Target, an SH3b domain-containing protein: MMVKLKYMKTLLSIALFCSVAPLLHAEDCVKLEEKAEQKEVQIIPRWGMKVIAPTRVYFHSAPSNACKIRDLFMIKTDHITAYSTYDDGQEQWVSIMYFSKRLGDTVQGWSKLKDFEYTGTMSGL

Starting minibinder: SEERDEIRRKFKSIFRAADRIIMLRQAKLDAAAADPDVPEEDRATDDDLEGKGIAGEIIAVLEPLQERFVTTDDPAFDPFLLELLA

Backbone model:
Amino acid sequence: MMVKLKYMKTLLSIALFCSVAPLLHAEDCVKLEEKAEQKEVQIIPRWGMKVIAPTRVYFHSAPSNACKIRDLFMIKTDHITAYSTYDDGQEQWVSIMYFSKRLGDTVQGWSKLKDFEYTGTMSGL
Amino acid sequence: SEERDEIRRKFKSIFRAADRIIMLRQAKLDAAAADPDVPEEDRATDDDLEGKGIAGEIIAVLEPLQERFVTTDDPAFDPFLLELLA
Repeated sequence: MMVKLKYMKTLLSIALFCSVAPLLHAEDCVKLEEKAEQKEVQIIPRWGMKVIAPTRVYFHSAPSNACKIRDLFMIKTDHITAYSTYDDGQEQWVSIMYFSKRLGDTVQGWSKLKDFEYTGTMSGL
Repeated sequence: SEERDEIRRKFKSIFRAADRIIMLRQAKLDAAAADPDVPEEDRATDDDLEGKGIAGEIIAVLEPLQERFVTTDDPAFDPFLLELLA
């Protein structure tokens, strides 16, 4: 449906080079997240992890820096549940769920795997 | 295969939904326990928090099936999982 698909049909090298890298939009993050779910590697049994990064660790709507959610972050010692990883060719991303006391609800999204430390499996109830 | 990918996504989706229910229940219990000014009769109880038992039972049933799915390449098992998780 999208302009992205039309461009991929028409050109071999130039369209791929020109049309992908610099201009990701909100719709592009939705598509990227869908693709990431098709290529992700499941963590089974799912992991518990904690934030070890010394700075804010942001949620992303898809595993890309361009999809960062500015108002939604975790800090060192926050705990999360991790469900899958995605390799974007540069680094590993992790699909997570976090309970936010501020929101009174869970938040789901993607963050960089390197910002967390494994604390145990969620197996065994 | 696309069939096995669908099974993986369904397990992930169900576990995320169950985990959310349990986390929300635990947060309500933690908040009630942290407020010493709330009379005992007004504190939230396990009975007030619907869905925890069902979410826990779903996880307990599905975790062994997910483990079998990833450790076993059994073509008869995959169709069973698709029907179960539908």

All structures and binding effects described here were predicted by computation rather than measured.

## Round 1: F15→I

Introducing F15→I in binder helix 1 was predicted to raise binding to the target. The phenylalanine had rested against target R46, whereas the smaller isoleucine only grazed target R46 and Y83. Nearby, binder K12 traded its salt bridge with target E40 for bridges with E33 and E37, and binder R16 gained a hydrogen bond to target S95. Binder K12 and R20 lost their packing against target Q42 and M97, respectively. The benefit may have come from the neighbors' new polar contacts. This variant became the running best.

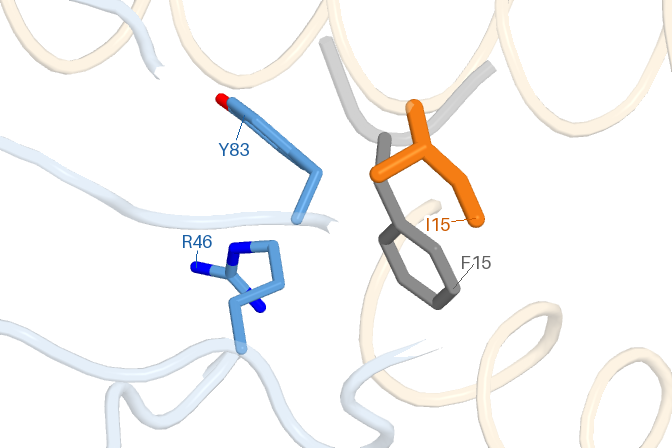
F15→I beside target R46 and Y83, with the old side chain in gray, the new one in orange and target residues in blue. Each close-up shows one of several predicted models, with close polar atoms joined by dashes; the discussion ignores those that don't recur across predictions.

## Round 2: A60→S

Applied to this binder, A60→S was predicted to be neutral for binding. Both small side chains lay against target L125 from helix 2, and the added hydroxyl found no hydrogen-bond partner on the target. The mutation was not kept.

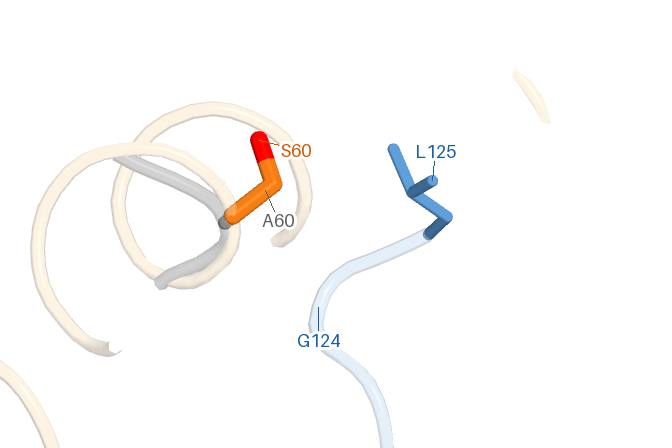
A60→S beside target G124 and L125.

## Round 3: R20→Y

Grafting R20→Y onto the running best greatly loosened its modelled grip on the target. In helix 1, the arginine had formed a salt bridge with target D105 and leaned on T106. Tyrosine contacted target M97 and T106 but offered D105 only a hydrogen bond. The binder also shifted, and its I59, A60 and E63 lost packing against target R46, L125 and P45, respectively. Replacing a flexible cation with a rigid, neutral ring probably disturbed the seating of both helices. R20 was retained.

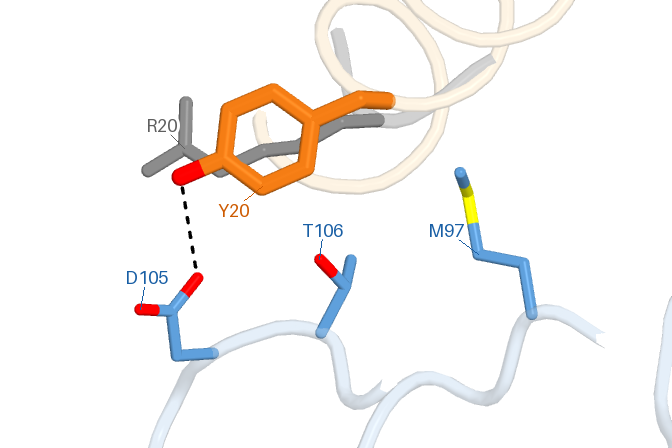
R20→Y with target M97, D105 and T106.

## Round 4: G53→R

In this round, G53→R rendered the binder stickier toward the target in the prediction. Neither residue at this helix 2 position made a lasting target contact, and binder A60 lost its packing against target L125, so the contacts did not explain the gain. Arginine favors a helix more than glycine does and may have steadied the fold. The mutation was carried forward alongside F15→I.

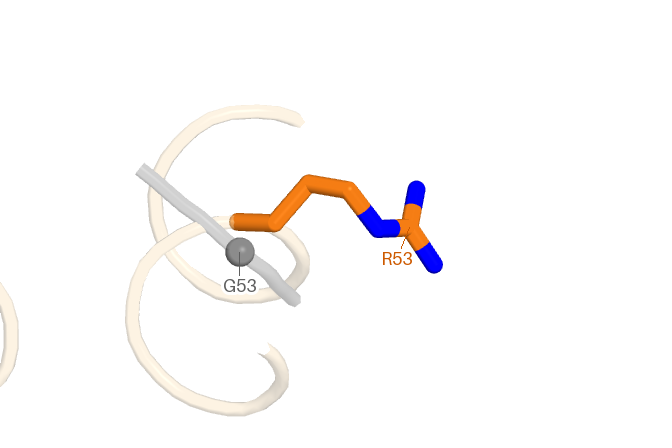
G53→R, with no target residue near enough to be drawn.

## Round 5: K52→A

Here K52→A was examined, and computed binding was unaffected by it. Neither lysine nor alanine engaged the target consistently from this helix 2 site, which suggested that the long, charged side chain was dispensable for binding. The running best stayed as it was.

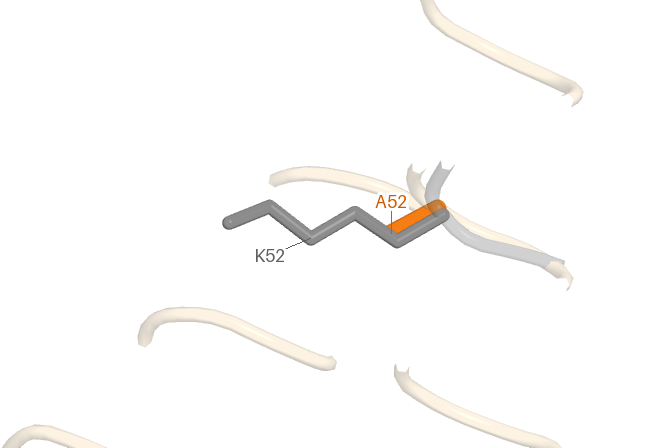
K52→A, with no target residue within drawing range.

## Round 6: R16→Y

Predicted binding strength for the R16→Y variant seemed level with the running best. Like the arginine in helix 1, tyrosine lay against target Y83 and M97 and hydrogen-bonded to S95, although packing replaced the hydrogen bond to target Q108. Binder K12 added a salt bridge with target E40, and binder Q66 a hydrogen bond to target Q42. A large side chain with a polar tip apparently sufficed, with or without charge. The mutation was not adopted.

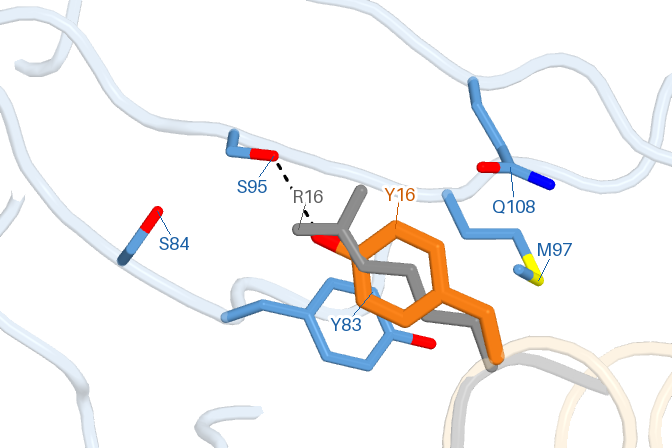
R16→Y among target Y83, S84, S95, M97 and Q108.

## Round 7: D19→M

Introducing D19→M lowered predicted binding sharply. The helix 1 aspartate had nestled against target R46 and Y83, forming a salt bridge with the first and a hydrogen bond with the second. The variant could not be placed reliably on the target, so its contacts were unknown. Methionine has no charge and accepts hydrogen bonds poorly, making the loss of both polar links a likely cause. D19 was retained.

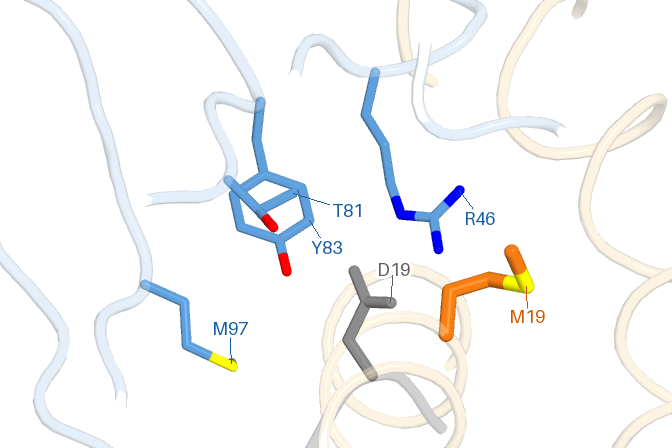
D19→M laid onto the earlier design's pose, with target R46, T81, Y83 and M97.

## Round 8: D5→A

Applied to the running best, D5→A was predicted to be neutral for binding. The aspartate, early in helix 1, had only brushed target Q38, and alanine made no persistent contact. There appeared to be little to lose at this peripheral site, and the running best was unchanged.

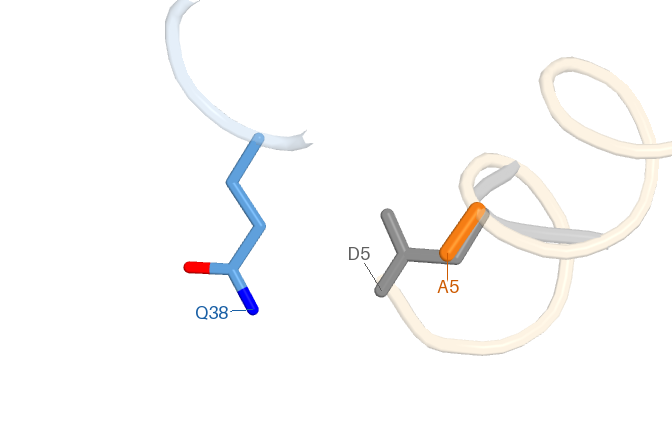
D5→A near target Q38.

## Round 9: I15→F

Grafting the reversion I15→F onto the running best loosened its predicted grip. Phenylalanine again pressed against target R46, which isoleucine had hardly reached. Binder K12 regained its salt bridge with target E40, and binder R8 gained a backbone hydrogen bond with target Q42. However, binder K12 lost its bridge to target E37, binder R16 its hydrogen bond to target S95, and binder D19 its packing against target R46. Together with round 1, this suggested that the ring hindered its neighbors. I15 was retained.

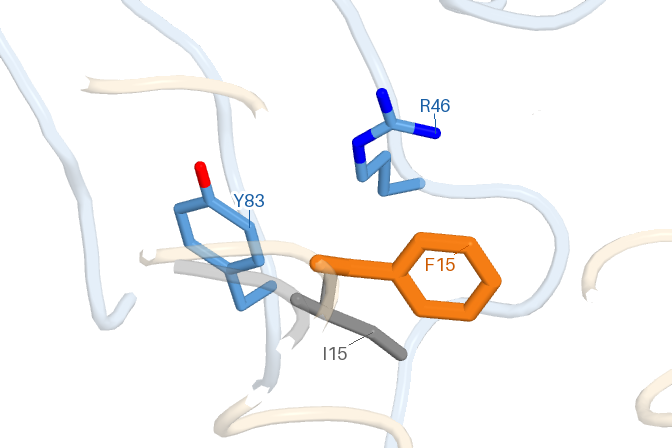
I15→F beside target R46 and Y83.

## Round 10: L24→H

In the model, L24→H rendered the binder no more or less sticky toward the target. Histidine preserved the helix 1 leucine's packing against target F99 and D105 and added a hydrogen bond to D105. Binder R20 gained contact with target M97 and a hydrogen bond to T106, while binder R8 bonded to the backbone of target E37. The new hydrogen bonds may only have repaid the cost of displacing water. The mutation was not kept.

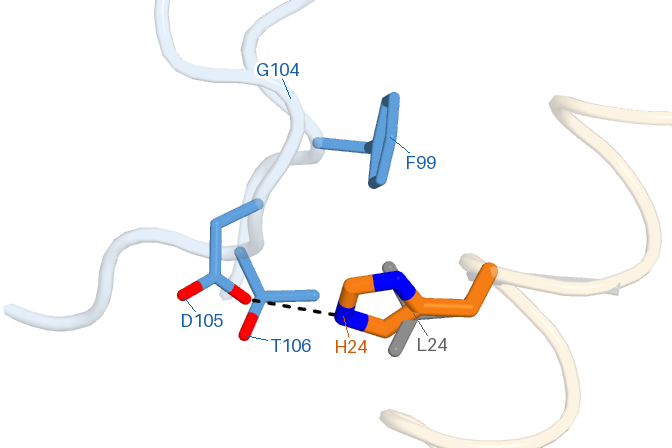
L24→H with target F99, G104, D105 and T106.

## Round 11: G56→F

Here G56→F was examined, and predicted binding was unaffected. Glycine in helix 2 had scarcely met target L125, whereas phenylalanine settled against it, and binder M23 gained contact with target F99. Target L125 ends the chain shown and may be too mobile to reward extra hydrophobic contact. The running best kept G56.

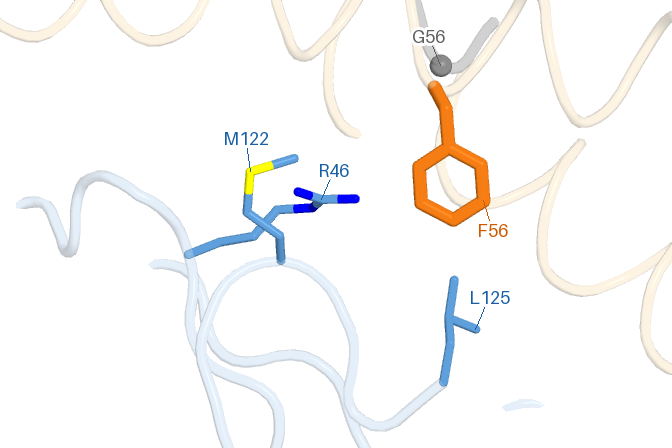
G56→F with target R46, M122 and L125.

## Round 12: D5→Y

Computed binding strength for the D5→Y variant seemed on a par with the running best. Where aspartate had skimmed target Q38, tyrosine lay against it and hydrogen-bonded to target E37. Binder R8 also gained packing against target Q38 and hydrogen bonds to the backbones of E37 and Q38. Since alanine had fared similarly, binder position 5 appeared to matter little. The mutation was not adopted.

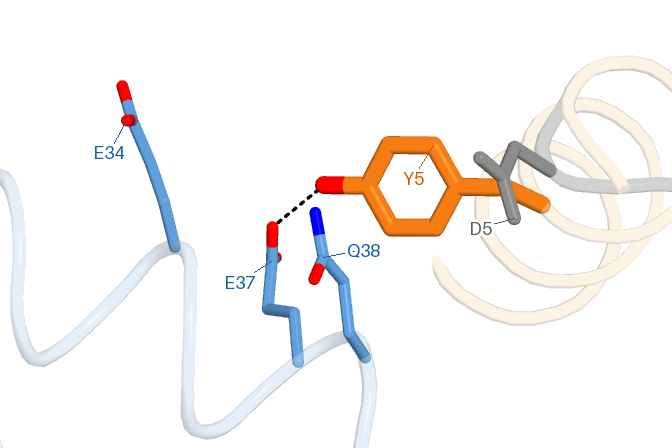
D5→Y near target E34, E37 and Q38.

## Round 13: Q66→F

Introducing Q66→F was predicted to leave binding intact. The helix 2 glutamine had contacted target I44, and phenylalanine covered both I44 and Q42. Binder K12 added a salt bridge with target E40, while binder I59 and E63 reached target G124 and I44, respectively. These additions did not explain the level result, though either side chain could evidently cover target I44. Q66 was retained.

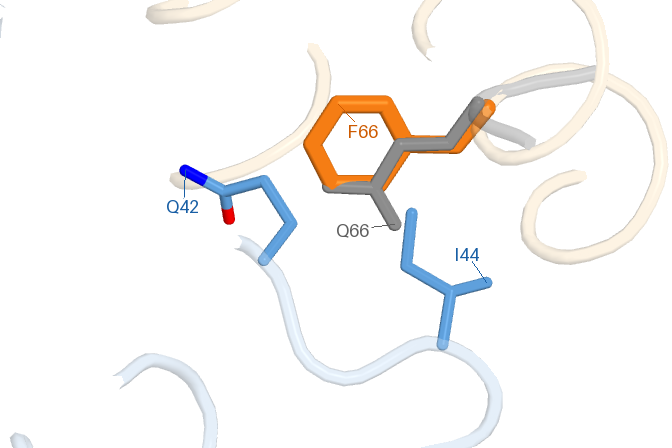
Q66→F beside target Q42 and I44.

## Round 14: R20→K

Applied to this binder, R20→K was computed to be neutral for binding. Lysine gave up the arginine's packing against target T106 but preserved the salt bridge with target D105. Tyrosine had done the opposite in round 3 and fared far worse, so a flexible, positively charged side chain seemed to be the important feature. The running best kept R20.

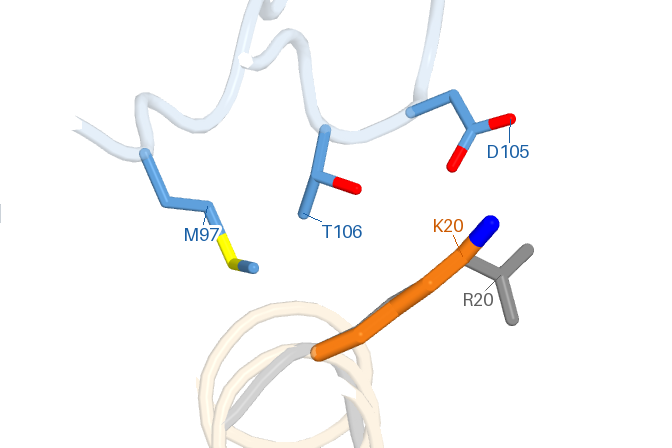
R20→K with target M97, D105 and T106.

## Round 15: V70→I

Grafting V70→I onto the running best left its modelled grip unchanged. Valine in helix 2 had sat against target I44, whereas the longer isoleucine met target Q42, and binder E63 picked up contact with target I44. Packing along this target loop appeared merely to be redistributed. The mutation was not kept.

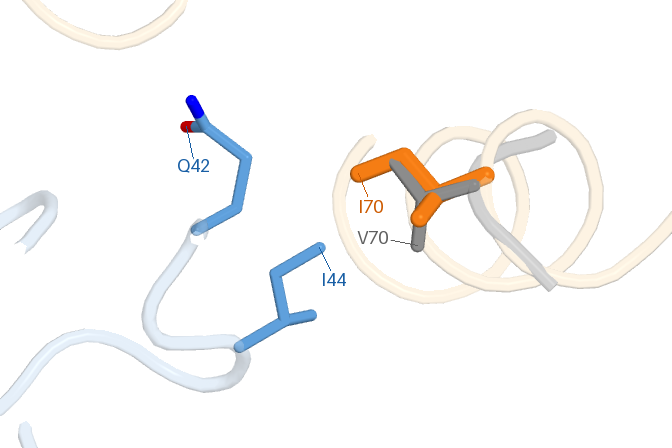
V70→I beside target Q42 and I44.

## Round 16: K12→H

In this round, K12→H was predicted to render the binder less sticky toward the target. From helix 1, lysine had formed salt bridges with target E33 and E37, while histidine made only glancing contact with target E40, Q42 and Y83. Binder R8, I15 and R20 gained packing, but binder I59 lost contact with target R46, and binder E63 lost both its contact with target P45 and its hydrogen bond to the R46 backbone. Shorter and mostly uncharged, histidine was probably a poor partner for the target's glutamates. K12 was retained.

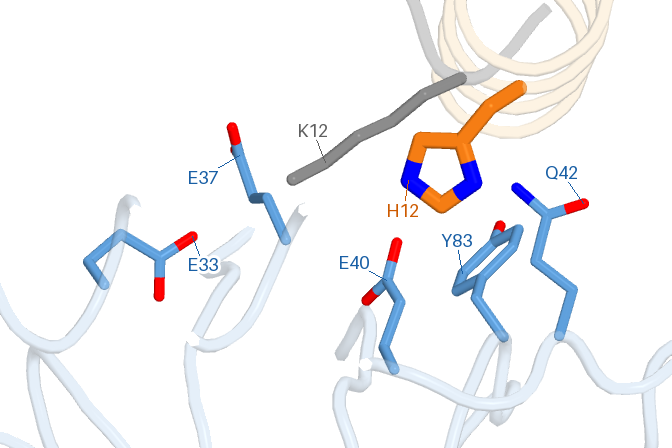
K12→H among target E33, E37, E40, Q42 and Y83.

## Overall best design and target preferences

The best design combined F15→I and G53→R. It was predicted to bind far better than the start, with a confidently modelled interface.

Final sequence: SEERDEIRRKFKSIIRAADRIIMLRQAKLDAAAADPDVPEEDRATDDDLEGKRIAGEIIAVLEPLQERFVTTDDPAFDPFLLELLA

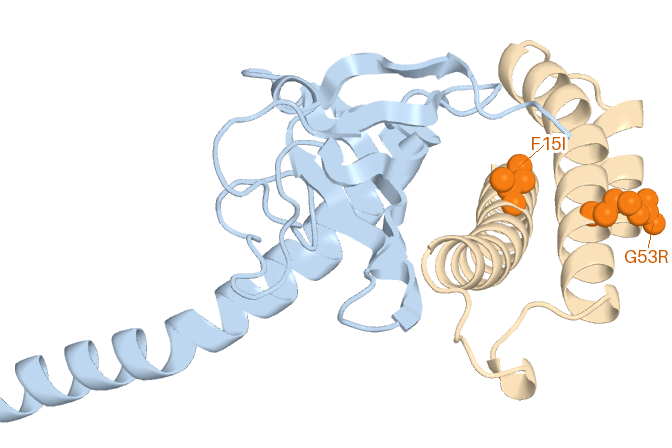
The whole final complex, with the target in pale blue, the binder in pale orange and the side chains changed by F15→I and G53→R as orange spheres.

The predictions favored three charged side chains on binder helix 1: D19 against target R46 and Y83, K12 against target E33 and E37, and arginine or lysine at position 20 against target D105. Binder position 16 accepted arginine or tyrosine, each combining packing with a hydrogen bond to target S95. Binder M23, L24 and A27 covered the target surface around M97, F99 and T106. On helix 2, binder I59 and E63 engaged target R46, while binder Q66, E67 and V70 surrounded target I44. Of these supporting positions, only 24, 66 and 70 were varied, and each tolerated its replacement.

The predictions also favored isoleucine over phenylalanine at binder position 15, and arginine over glycine at position 53, away from the target. Larger side chains at binder positions 5, 56, 66 and 70 added contacts without improving expected binding. The changes to avoid were restoring the ring at position 15 and replacing the salt-bridging residues with uncharged ones, as in K12→H and, most severely, D19→M and R20→Y.